# Binder side chains against a Streptococcus HEPN domain

The target is a MAE-28990/MAE-18760-like HEPN domain-containing protein from Streptococcus.

Target sequence: MTEYEKLKMEINHFINVISIYEKSIMGIPNVLNNLFEIQIESISEDLFEQEYRLQIKNRDNFEAIVKIMKSNSILMLYNLVESTIRVSMLDYYSCLNDKQLSFSQAIESIQKLWVKNHLNQTNSNELNQKVFNLILNVINNNYSVEIERESFHLSGNADVKEMKRILETHGITYNNDSFRDFGGALLTIKNKRNYLAHGNISFEDNGGRFSIQDINELKDKTYQCLDYFISLINSAITNQEFMSQDL

Starting binder sequence: MSPQERRRNSLIREIIEYLVAMGDQDLIEEFIYRLSAPKTMGMSLAGQIRLLEAMLEEAKAKYREWEANN

A model of the two together, with the target as the first chain:
């Protein structure tokens, strides 16, 4: 089972639990009582009113927990997006690196990425000698073009726009229309994750803005978008799109 | 190392000094791409030296313009 499939199963289970709990609030008062505290069953009218007030208080607490769980589901969806992009690109680099391409054997996009990564690793005091050595080794065809896994960074920006930027940077062709319906959902997930991580909104307040149907829609669009992204990367690996076709 | 290879390497080093002094990474990347192009790599060593001499004069001109503005 891939990491992607494992994470999807975790998200599916978590959202199913949210759905069950929300239905319990709407239609099964006895479930609420059993979840939160021992009921006072026989008694005077004063104790009956006290039990009723305890049930209302427990319902409010349970509703707050469900809202917090909804916010956590959004964090789990963002983690799926970021993890899937990272794992897919590391697999792409692994396949590229295994080919041990010379500079001229790689497509222009990969050549540019490789050069930028080398130059970005150098402070200014060593830059002259590093650039000189880089040029000599490229001219003499002495290097394998390899992309270090540590050079790939995502910093809270994982959405459709970032996916397109990554694909374009790596010379991987995609169909704009195939991403068309997912941008809003992934942008929402990214923005809410950033707000929650920085403390700009509480988990309860954020979760209160989403129905379970809204969460399922975000999930379904996320899965569809990531399935397409994975298919593009897998196709690029299979067809060795990182290699120059010039003869 | 042959005298022509020493000349080529000396020209490359001198060009790099100008480009790095300007601090413009795009110029450095463009220099690398021009030297690594199949057309350039297919030149004779003498042809590459002539190209690098022209590129050195370009780098000097860019540096003078950059220096006047900084």
């Amino acid at each position: 089972m891939t990491e992607y499939e494992k994470l999807k199963m975790e998200i599916n289970h978590f959202i199913n639990v949210i759905s069950i709990y929300e239905k319990s609030i709407m239609g099964i008062p006895n479930v609420l009582n059993n979840l939160f505290e021992i009921q006072i069953e026989s008694i005077s009218e004063d104790l009956f009113e006290q039990e009723y007030r305890l049930q209302i208080k427990n319902r409010d607490n349970f509703e707050a927990i469900v809202k917090i769980m909804k916010s956590n589901s959004i964090l789990m969806l963002y983690n799926l997006v970021e993890s899937t992009i990272r794992v897919s690109m590391l697999d792409y680099y692994s396949c590229l690196n295994d080919k041990q391409l010379s500079f001229s054997q790689a497509i222009e996009s990969i050549q540019k990425l490789w050069v930028k990564n080398h130059l970005n690793q150098t402070n200014s005091n060593e830059l002259n000698q590093k650039v000189f050595n880089l040029i000599l080794n490229v001219i003499n065809n002495n290097y394998s073009v390899e992309i270090e896994r540590e050079s790939f960074h995502l910093s809270g920006n994982a959405d459709v726009k970032e996916m397109k930027r990554i694909l374009e940077t790596h010379g991987i062709t995609y169909n704009n229309d195939s991403f068309r319906d997912f941008g809003g959902a992934l942008l929402t997930i990214k923005n809410k994750r950033n707000y929650l991580a920085h403390g700009n909104i509480s988990f309860e307040d954020n979760g209160g803005r989403f129905s379970i149907q809204d969460i399922n829609e975000l999930k379904d669009k996320t899965y569809q978008c990531l399935d397409y992204f994975i298919s593009l990367i897998n196709s690029a690996i299979t067809n060795q799109e990182f290699m120059s076709q010039d003869l | 190392m042959s005298p022509q290879e020493r000349r080529r390497n000396s020209l490359i080093r001198e060009i790099i000094e100008y480009l790095v002094a300007m601090g413009d990474q795009d110029l450095i990347e463009e220099f690398i791409y021009r030297l690594s192009a199949p057309k350039t790599m297919g030149m004779s060593l003498a042809g590459q030296i002539r190209l690098l001499e022209a590129m050195l004069e370009e780098a000097k001109a860019k540096y003078r313009e950059w220096e006047a503005n900084n």

Every structure and every binding outcome described here is a computed prediction; none has been measured in the laboratory.

## Around N120 and helix 4

Step 1 is Q to L at position 25, in the binder's helix 2, tested on the starting design, which serves as the first reference. The variant's binding to the target is predicted to underperform the reference. In the reference, Q25 lies against the target's L119 and hydrogen-bonds to the target's N120. With L25 the complex is not placed reliably, so no new contacts can be read. A plausible reason is that leucine, being nonpolar, cannot replace the hydrogen bond to N120. The reference keeps Q25.

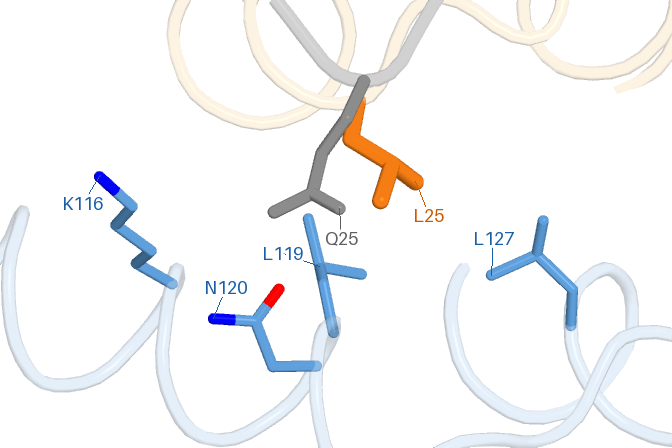
Close-up of Q25L, with the old side chain in gray, the new one in orange and the target's K116, L119, N120 and L127 in blue. The close-ups each come from a single predicted structure, whose polar contacts are dashed; the text goes by what most predictions agree on, which may be fewer bonds.

Step 2 is A to S at position 46, in the binder's helix 4. Relative to the reference, binding is predicted to deteriorate sharply. A46 has no lasting contact with the target, and the model gives no dependable placement for the S46 variant. The contacts therefore do not explain the loss. Serine is more polar than alanine, so an effect within the binder itself is possible, but nothing here shows one. A46 stays in the reference.

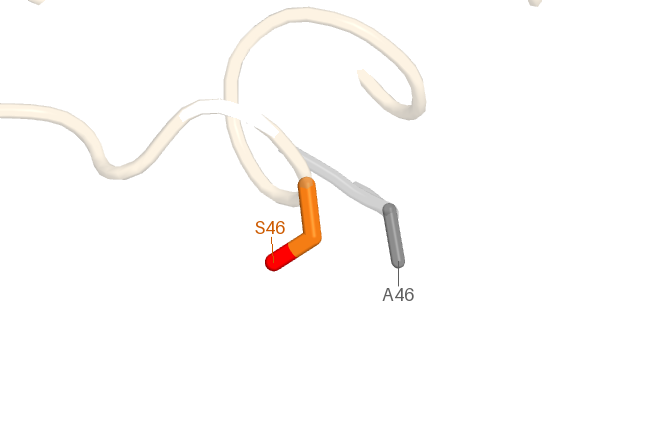
Close-up of A46S, where no target residue is close enough to be drawn.

## The face of K112 and Q111

Step 3 is E to W at position 29, in helix 2 of the binder. With this replacement, the binder is expected to bind far more tightly. E29 rests against the target's K116. W29 instead covers the target's E108, Q111 and K112 and hydrogen-bonds to Q111. Nearby, the binder's I32 gains contacts with the target's F103, L134 and V138, while Y33 loses K112 and S36 loses F103. Tryptophan's much larger aromatic surface probably accounts for much of the gain, outweighing the loss of a charged neighbor for K116. W29 is carried forward, and this variant becomes the reference.

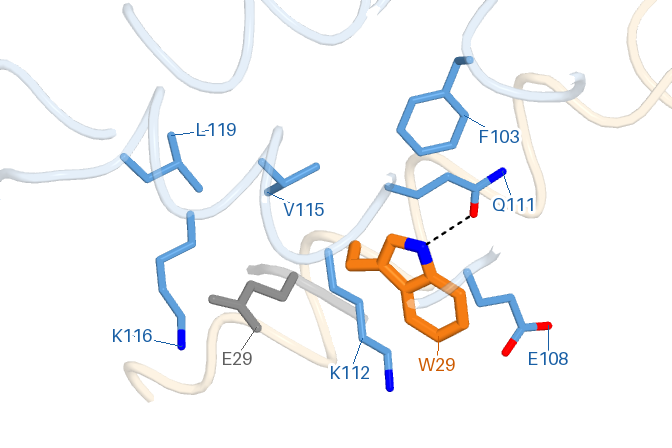
Close-up of E29W with the target's F103, E108, Q111, K112, V115, K116 and L119.

## N128 and I139

Step 4 joins two replacements: E to N at position 17, in helix 1, and M to L at position 41, in helix 3. The short version: likely better binding, by a plain margin. E17 only grazes the target's N128, whereas N17 hydrogen-bonds to it. M41 sits on the target's I139, and L41 has no lasting contact. Elsewhere, the binder's D26 forms a salt bridge with the target's K112. The neutral amide of asparagine may suit the equally neutral N128, but the two replacements were not separated, so neither can be credited alone. Both N17 and L41 enter the reference.

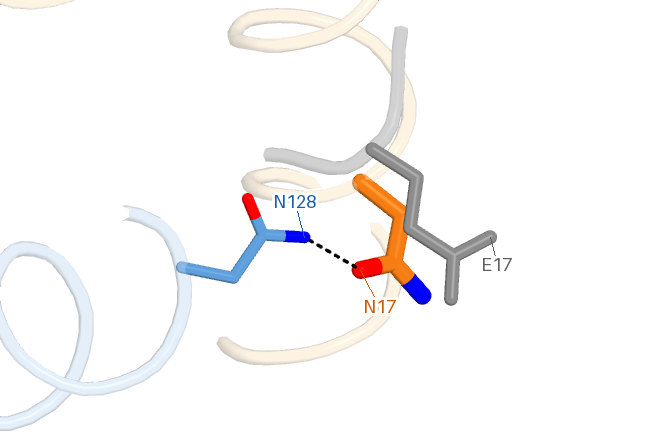
Close-up of E17N with the target's N128.

## The I135 contact

Step 5 is L to Q at position 35, in helix 2. The variant's binding to the target is predicted to fall far short of the reference. L35 packs against the target's I135; Q35 leaves that residue and touches I139 instead. The salt bridge from D26 to K112 also disappears, as does the contact between Y33 and F103. Losing the leucine's hydrophobic contact with I135 is a likely part of the cost. L35 is retained.

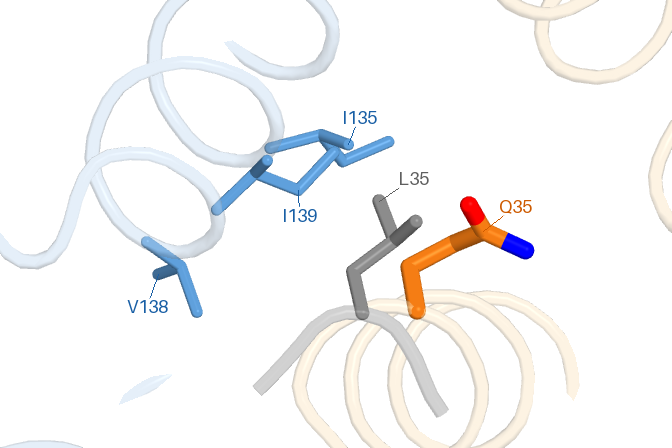
Close-up of L35Q with the target's I135, V138 and I139.

## Q129, F132 and the outer helix 4

Step 6 combines R to D at position 13, in helix 1, with D to E at position 26, in helix 2. Relative to the reference, binding is predicted to deteriorate greatly. R13 hydrogen-bonds to the target's Q129 and lies on F132; D13 keeps F132 but loses Q129. E26 preserves the salt bridge with K112, as expected from its unchanged negative charge. The shorter, oppositely charged side chain at position 13 may be the more harmful change, though the pair was tested only together. The reference keeps R13 and D26.

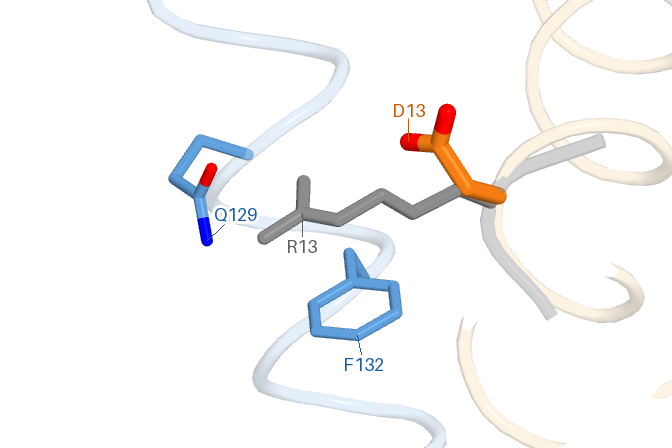
Close-up of R13D with the target's Q129 and F132.

Step 7 is R to A at position 50, in helix 4. With it, the binder is expected to bind about as tightly as before. Neither R50 nor A50 makes a lasting contact with the target. Removing a long, charged side chain from a position that does not touch the target would plausibly change little. The reference still carries R50.

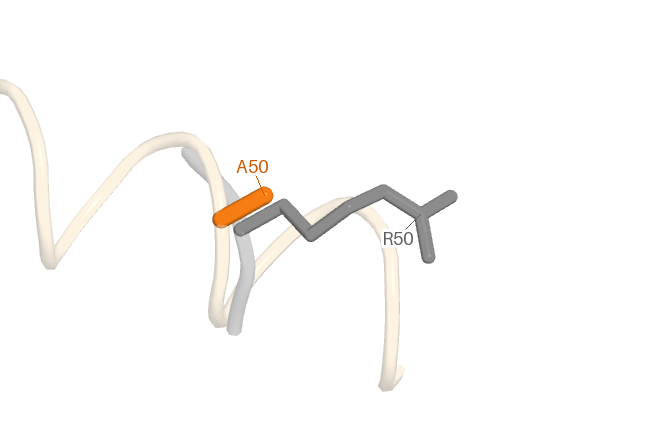
Close-up of R50A, where no target residue is close enough to be drawn.

## The F103 side of helix 2

Step 8 pairs I to L at position 32 with Y to Q at position 33, neighbors in helix 2. The short version: likely worse binding. I32 touches the target's F103, W114, L134, I135 and V138, and L32 keeps all of these except W114. Y33 lies against F103; Q33 stays there and adds a hydrogen bond to Q111. Glutamine has no aromatic ring to set against F103, which may matter more than the added bond. The two effects cannot be told apart, and both original residues remain.

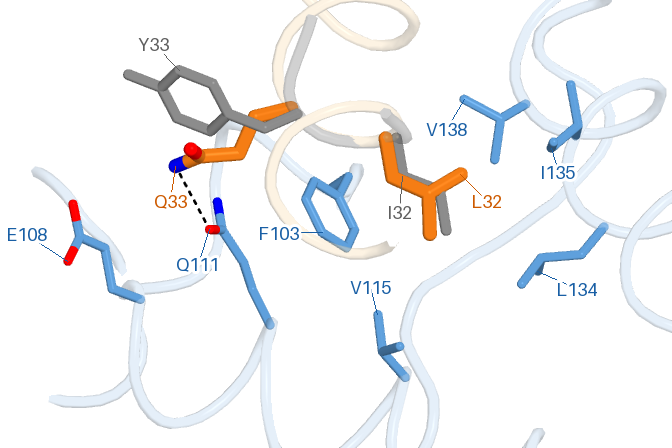
Close-up of I32L and Y33Q with the target's F103, E108, Q111, V115, L134, I135 and V138.

Step 9 pairs W to M at position 29 with Q to F at position 48, in helix 4. The variant's binding to the target is predicted to be far weaker than the reference's. In the current reference, W29 reaches F103, E108, Q111, K112 and V115 and hydrogen-bonds to Q111. M29 holds on to only K112 and V115. Residue 48 touches I139 as either glutamine or phenylalanine. Methionine's smaller, nonaromatic side chain probably covers too little of this face, although F48 may contribute to the loss. W29 and Q48 stay.

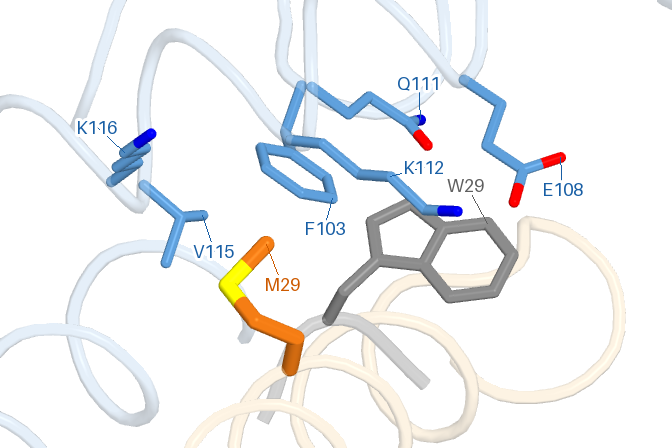
Close-up of W29M with the target's F103, E108, Q111, K112, V115 and K116.

## Between V131 and F103

Step 10 pairs I to Y at position 16, in helix 1, with S to N at position 36, in helix 2. Relative to the reference, binding is predicted to deteriorate severely. I16 fits against the target's N128, V131 and F132. Y16 keeps F132 and gains I135, but loses N128 and V131. At position 36, both serine and asparagine touch F103. Tyrosine's bulk may displace the closer fit of isoleucine, but asparagine is also larger than serine, and the blame cannot be divided. I16 and S36 are kept.

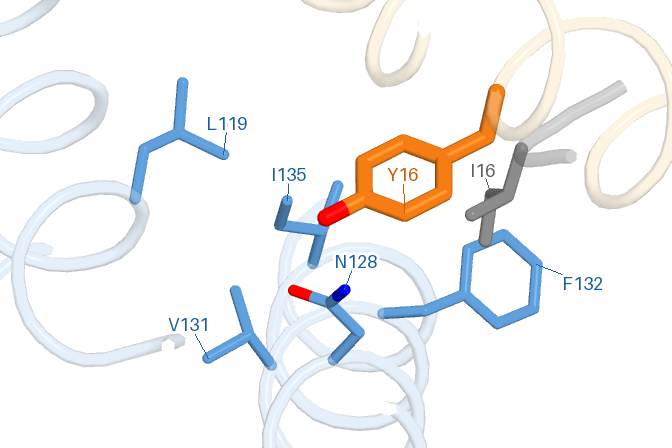
Close-up of I16Y with the target's L119, N128, V131, F132 and I135.

Step 11 pairs Y to W at position 33 with L to Y at position 35, both in helix 2. With these replacements, the binder is expected to bind far less tightly. Y33 lies firmly on F103, while W33 makes only marginal contact with F103 and Q111. Y35, like Q35 before it, gives up I135 for I139. The weakened contacts with F103 and I135 are both plausible causes, and the pair leaves them entangled. Y33 and L35 remain in the reference.

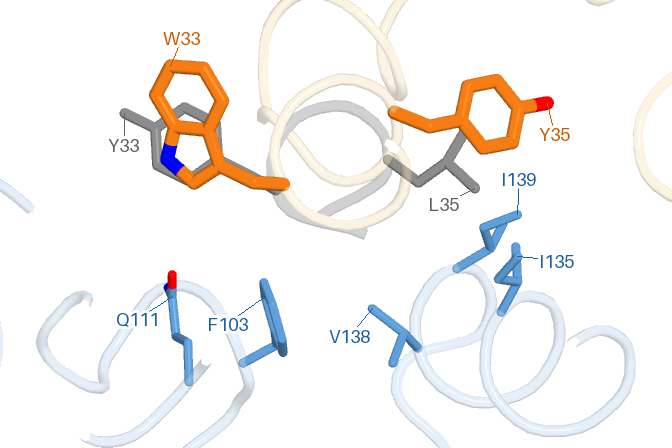
Close-up of L35Y and Y33W with the target's F103, Q111, I135, V138 and I139.

Step 12 is S to T at position 36, on its own. The short version: likely much worse binding. S36 touches F103; T36 keeps that contact and adds V138, so the local contacts alone would not suggest a loss. However, D26 loses its salt bridge with K112, and I28 separates from the target's V115 and V131. Threonine's extra bulk may disturb how helix 2 sits. The reference keeps S36.

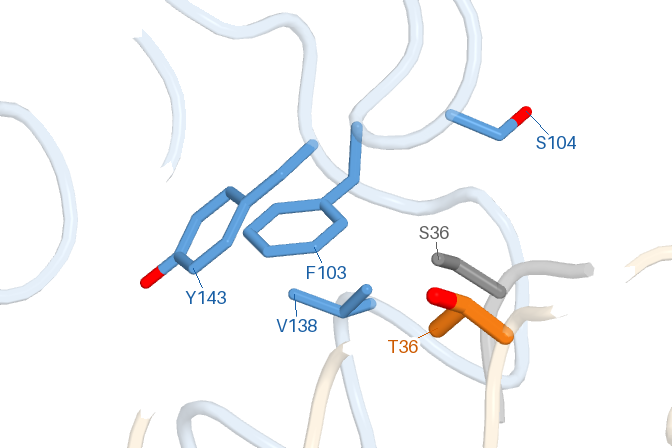
Close-up of S36T with the target's F103, S104, V138 and Y143.

Step 13 pairs N to T at position 9, in helix 1, with L to F at position 35. The variant's binding to the target is predicted to underperform the reference. Residue 9 touches F132 as either asparagine or threonine. F35 shifts from I135 to I139, just as glutamine and tyrosine do. Since phenylalanine is hydrophobic, polarity alone cannot explain the trend at position 35; losing I135 fits all three variants better. N9 and L35 stay.

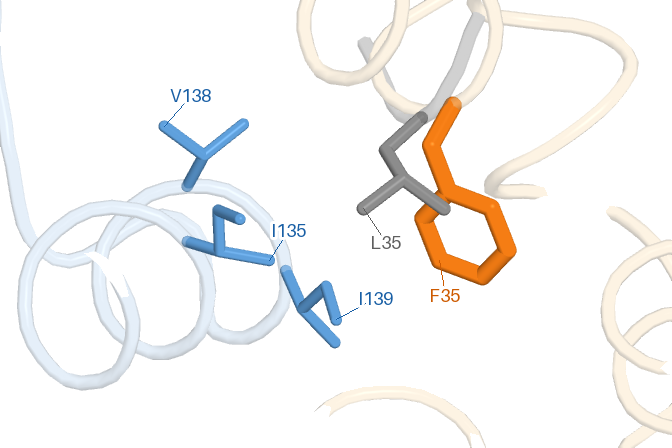
Close-up of L35F with the target's I135, V138 and I139.

## N140, and W29 once more

Step 14 is R to Y at position 8, in helix 1. Relative to the reference, binding is predicted to persist nearly unchanged. R8 hydrogen-bonds to the target's N140, whereas Y8 merely brushes I139. The salt bridge between D26 and K112 is absent here too. Polar contacts at this edge may therefore contribute little. R8 is retained.

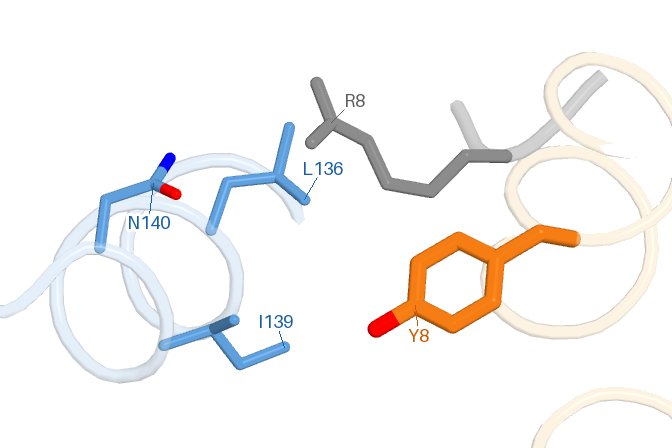
Close-up of R8Y with the target's L136, I139 and N140.

Step 15 is W to E at position 29, which restores the starting residue while N17 and L41 remain. With it, the binder is expected to bind far less tightly. W29's broad contacts and its hydrogen bond to Q111 vanish, and E29 has only slight contact with K116 and L119. Glutamate's small, charged side chain probably cannot replace the aromatic surface. The reference keeps W29.

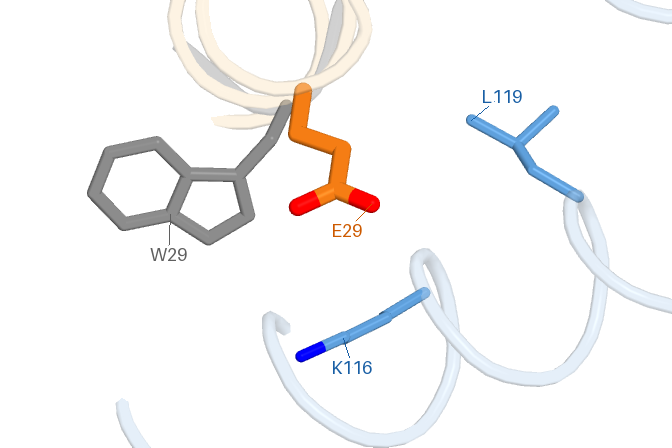
Close-up of W29E, with the old binder laid onto the new pose and the target's K116 and L119 shown.

## The final design

The overall best is the variant from step 4, carrying W29, N17 and L41. It is predicted to bind far better than the starting design.

Final binder sequence: MSPQERRRNSLIREIINYLVAMGDQDLIWEFIYRLSAPKTLGMSLAGQIRLLEAMLEEAKAKYREWEANN

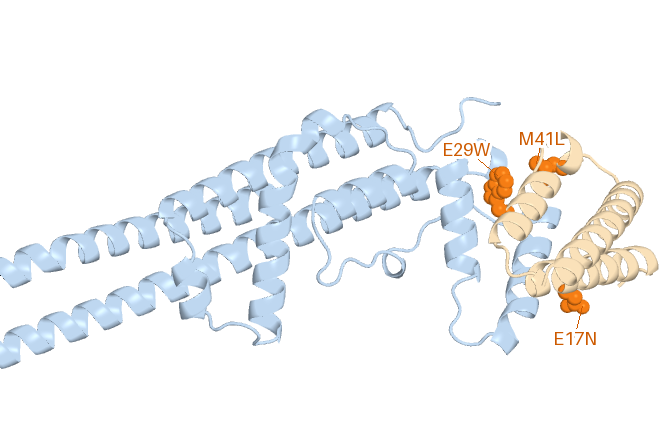
The whole final complex, with the target in pale blue, the binder in pale orange and the side chains that differ from the start as orange spheres.

## What this target wants from a binder

The predictions favor a large aromatic side chain at position 29, able to cover F103, E108, Q111, K112 and V115 and to hydrogen-bond to Q111. Tryptophan gives the clearest gain; glutamate is far worse there, and methionine appears so, though it was tested alongside Q48F.

Helix 2 also needs a close hydrophobic fit. Leucine at position 35 is favored for its hold on I135, and glutamine, tyrosine and phenylalanine all lose that contact. Serine at position 36 is best left small beside F103: threonine is predicted to be much worse, and asparagine failed in a pair. Isoleucine at 32 and tyrosine at 33 also look worth keeping, with less certainty, because their replacements were always combined with others.

On helix 1, the predictions favor isoleucine at 16 against N128, V131 and F132, and arginine at 13 near Q129 and F132, again on evidence from paired replacements. Asparagine at 17 suits N128 in the model, but its gain is shared with L41. Glutamine at 25 is preferable to leucine near L119 and N120.

Positions 8 and 50 tolerate the single replacements tried. Position 46 is a caution: it touches nothing on the target, yet serine there is predicted to be costly. Above all, the predictions advise against trading a broad fit for one extra polar contact, and against adding bulk where helix 2 already sits close.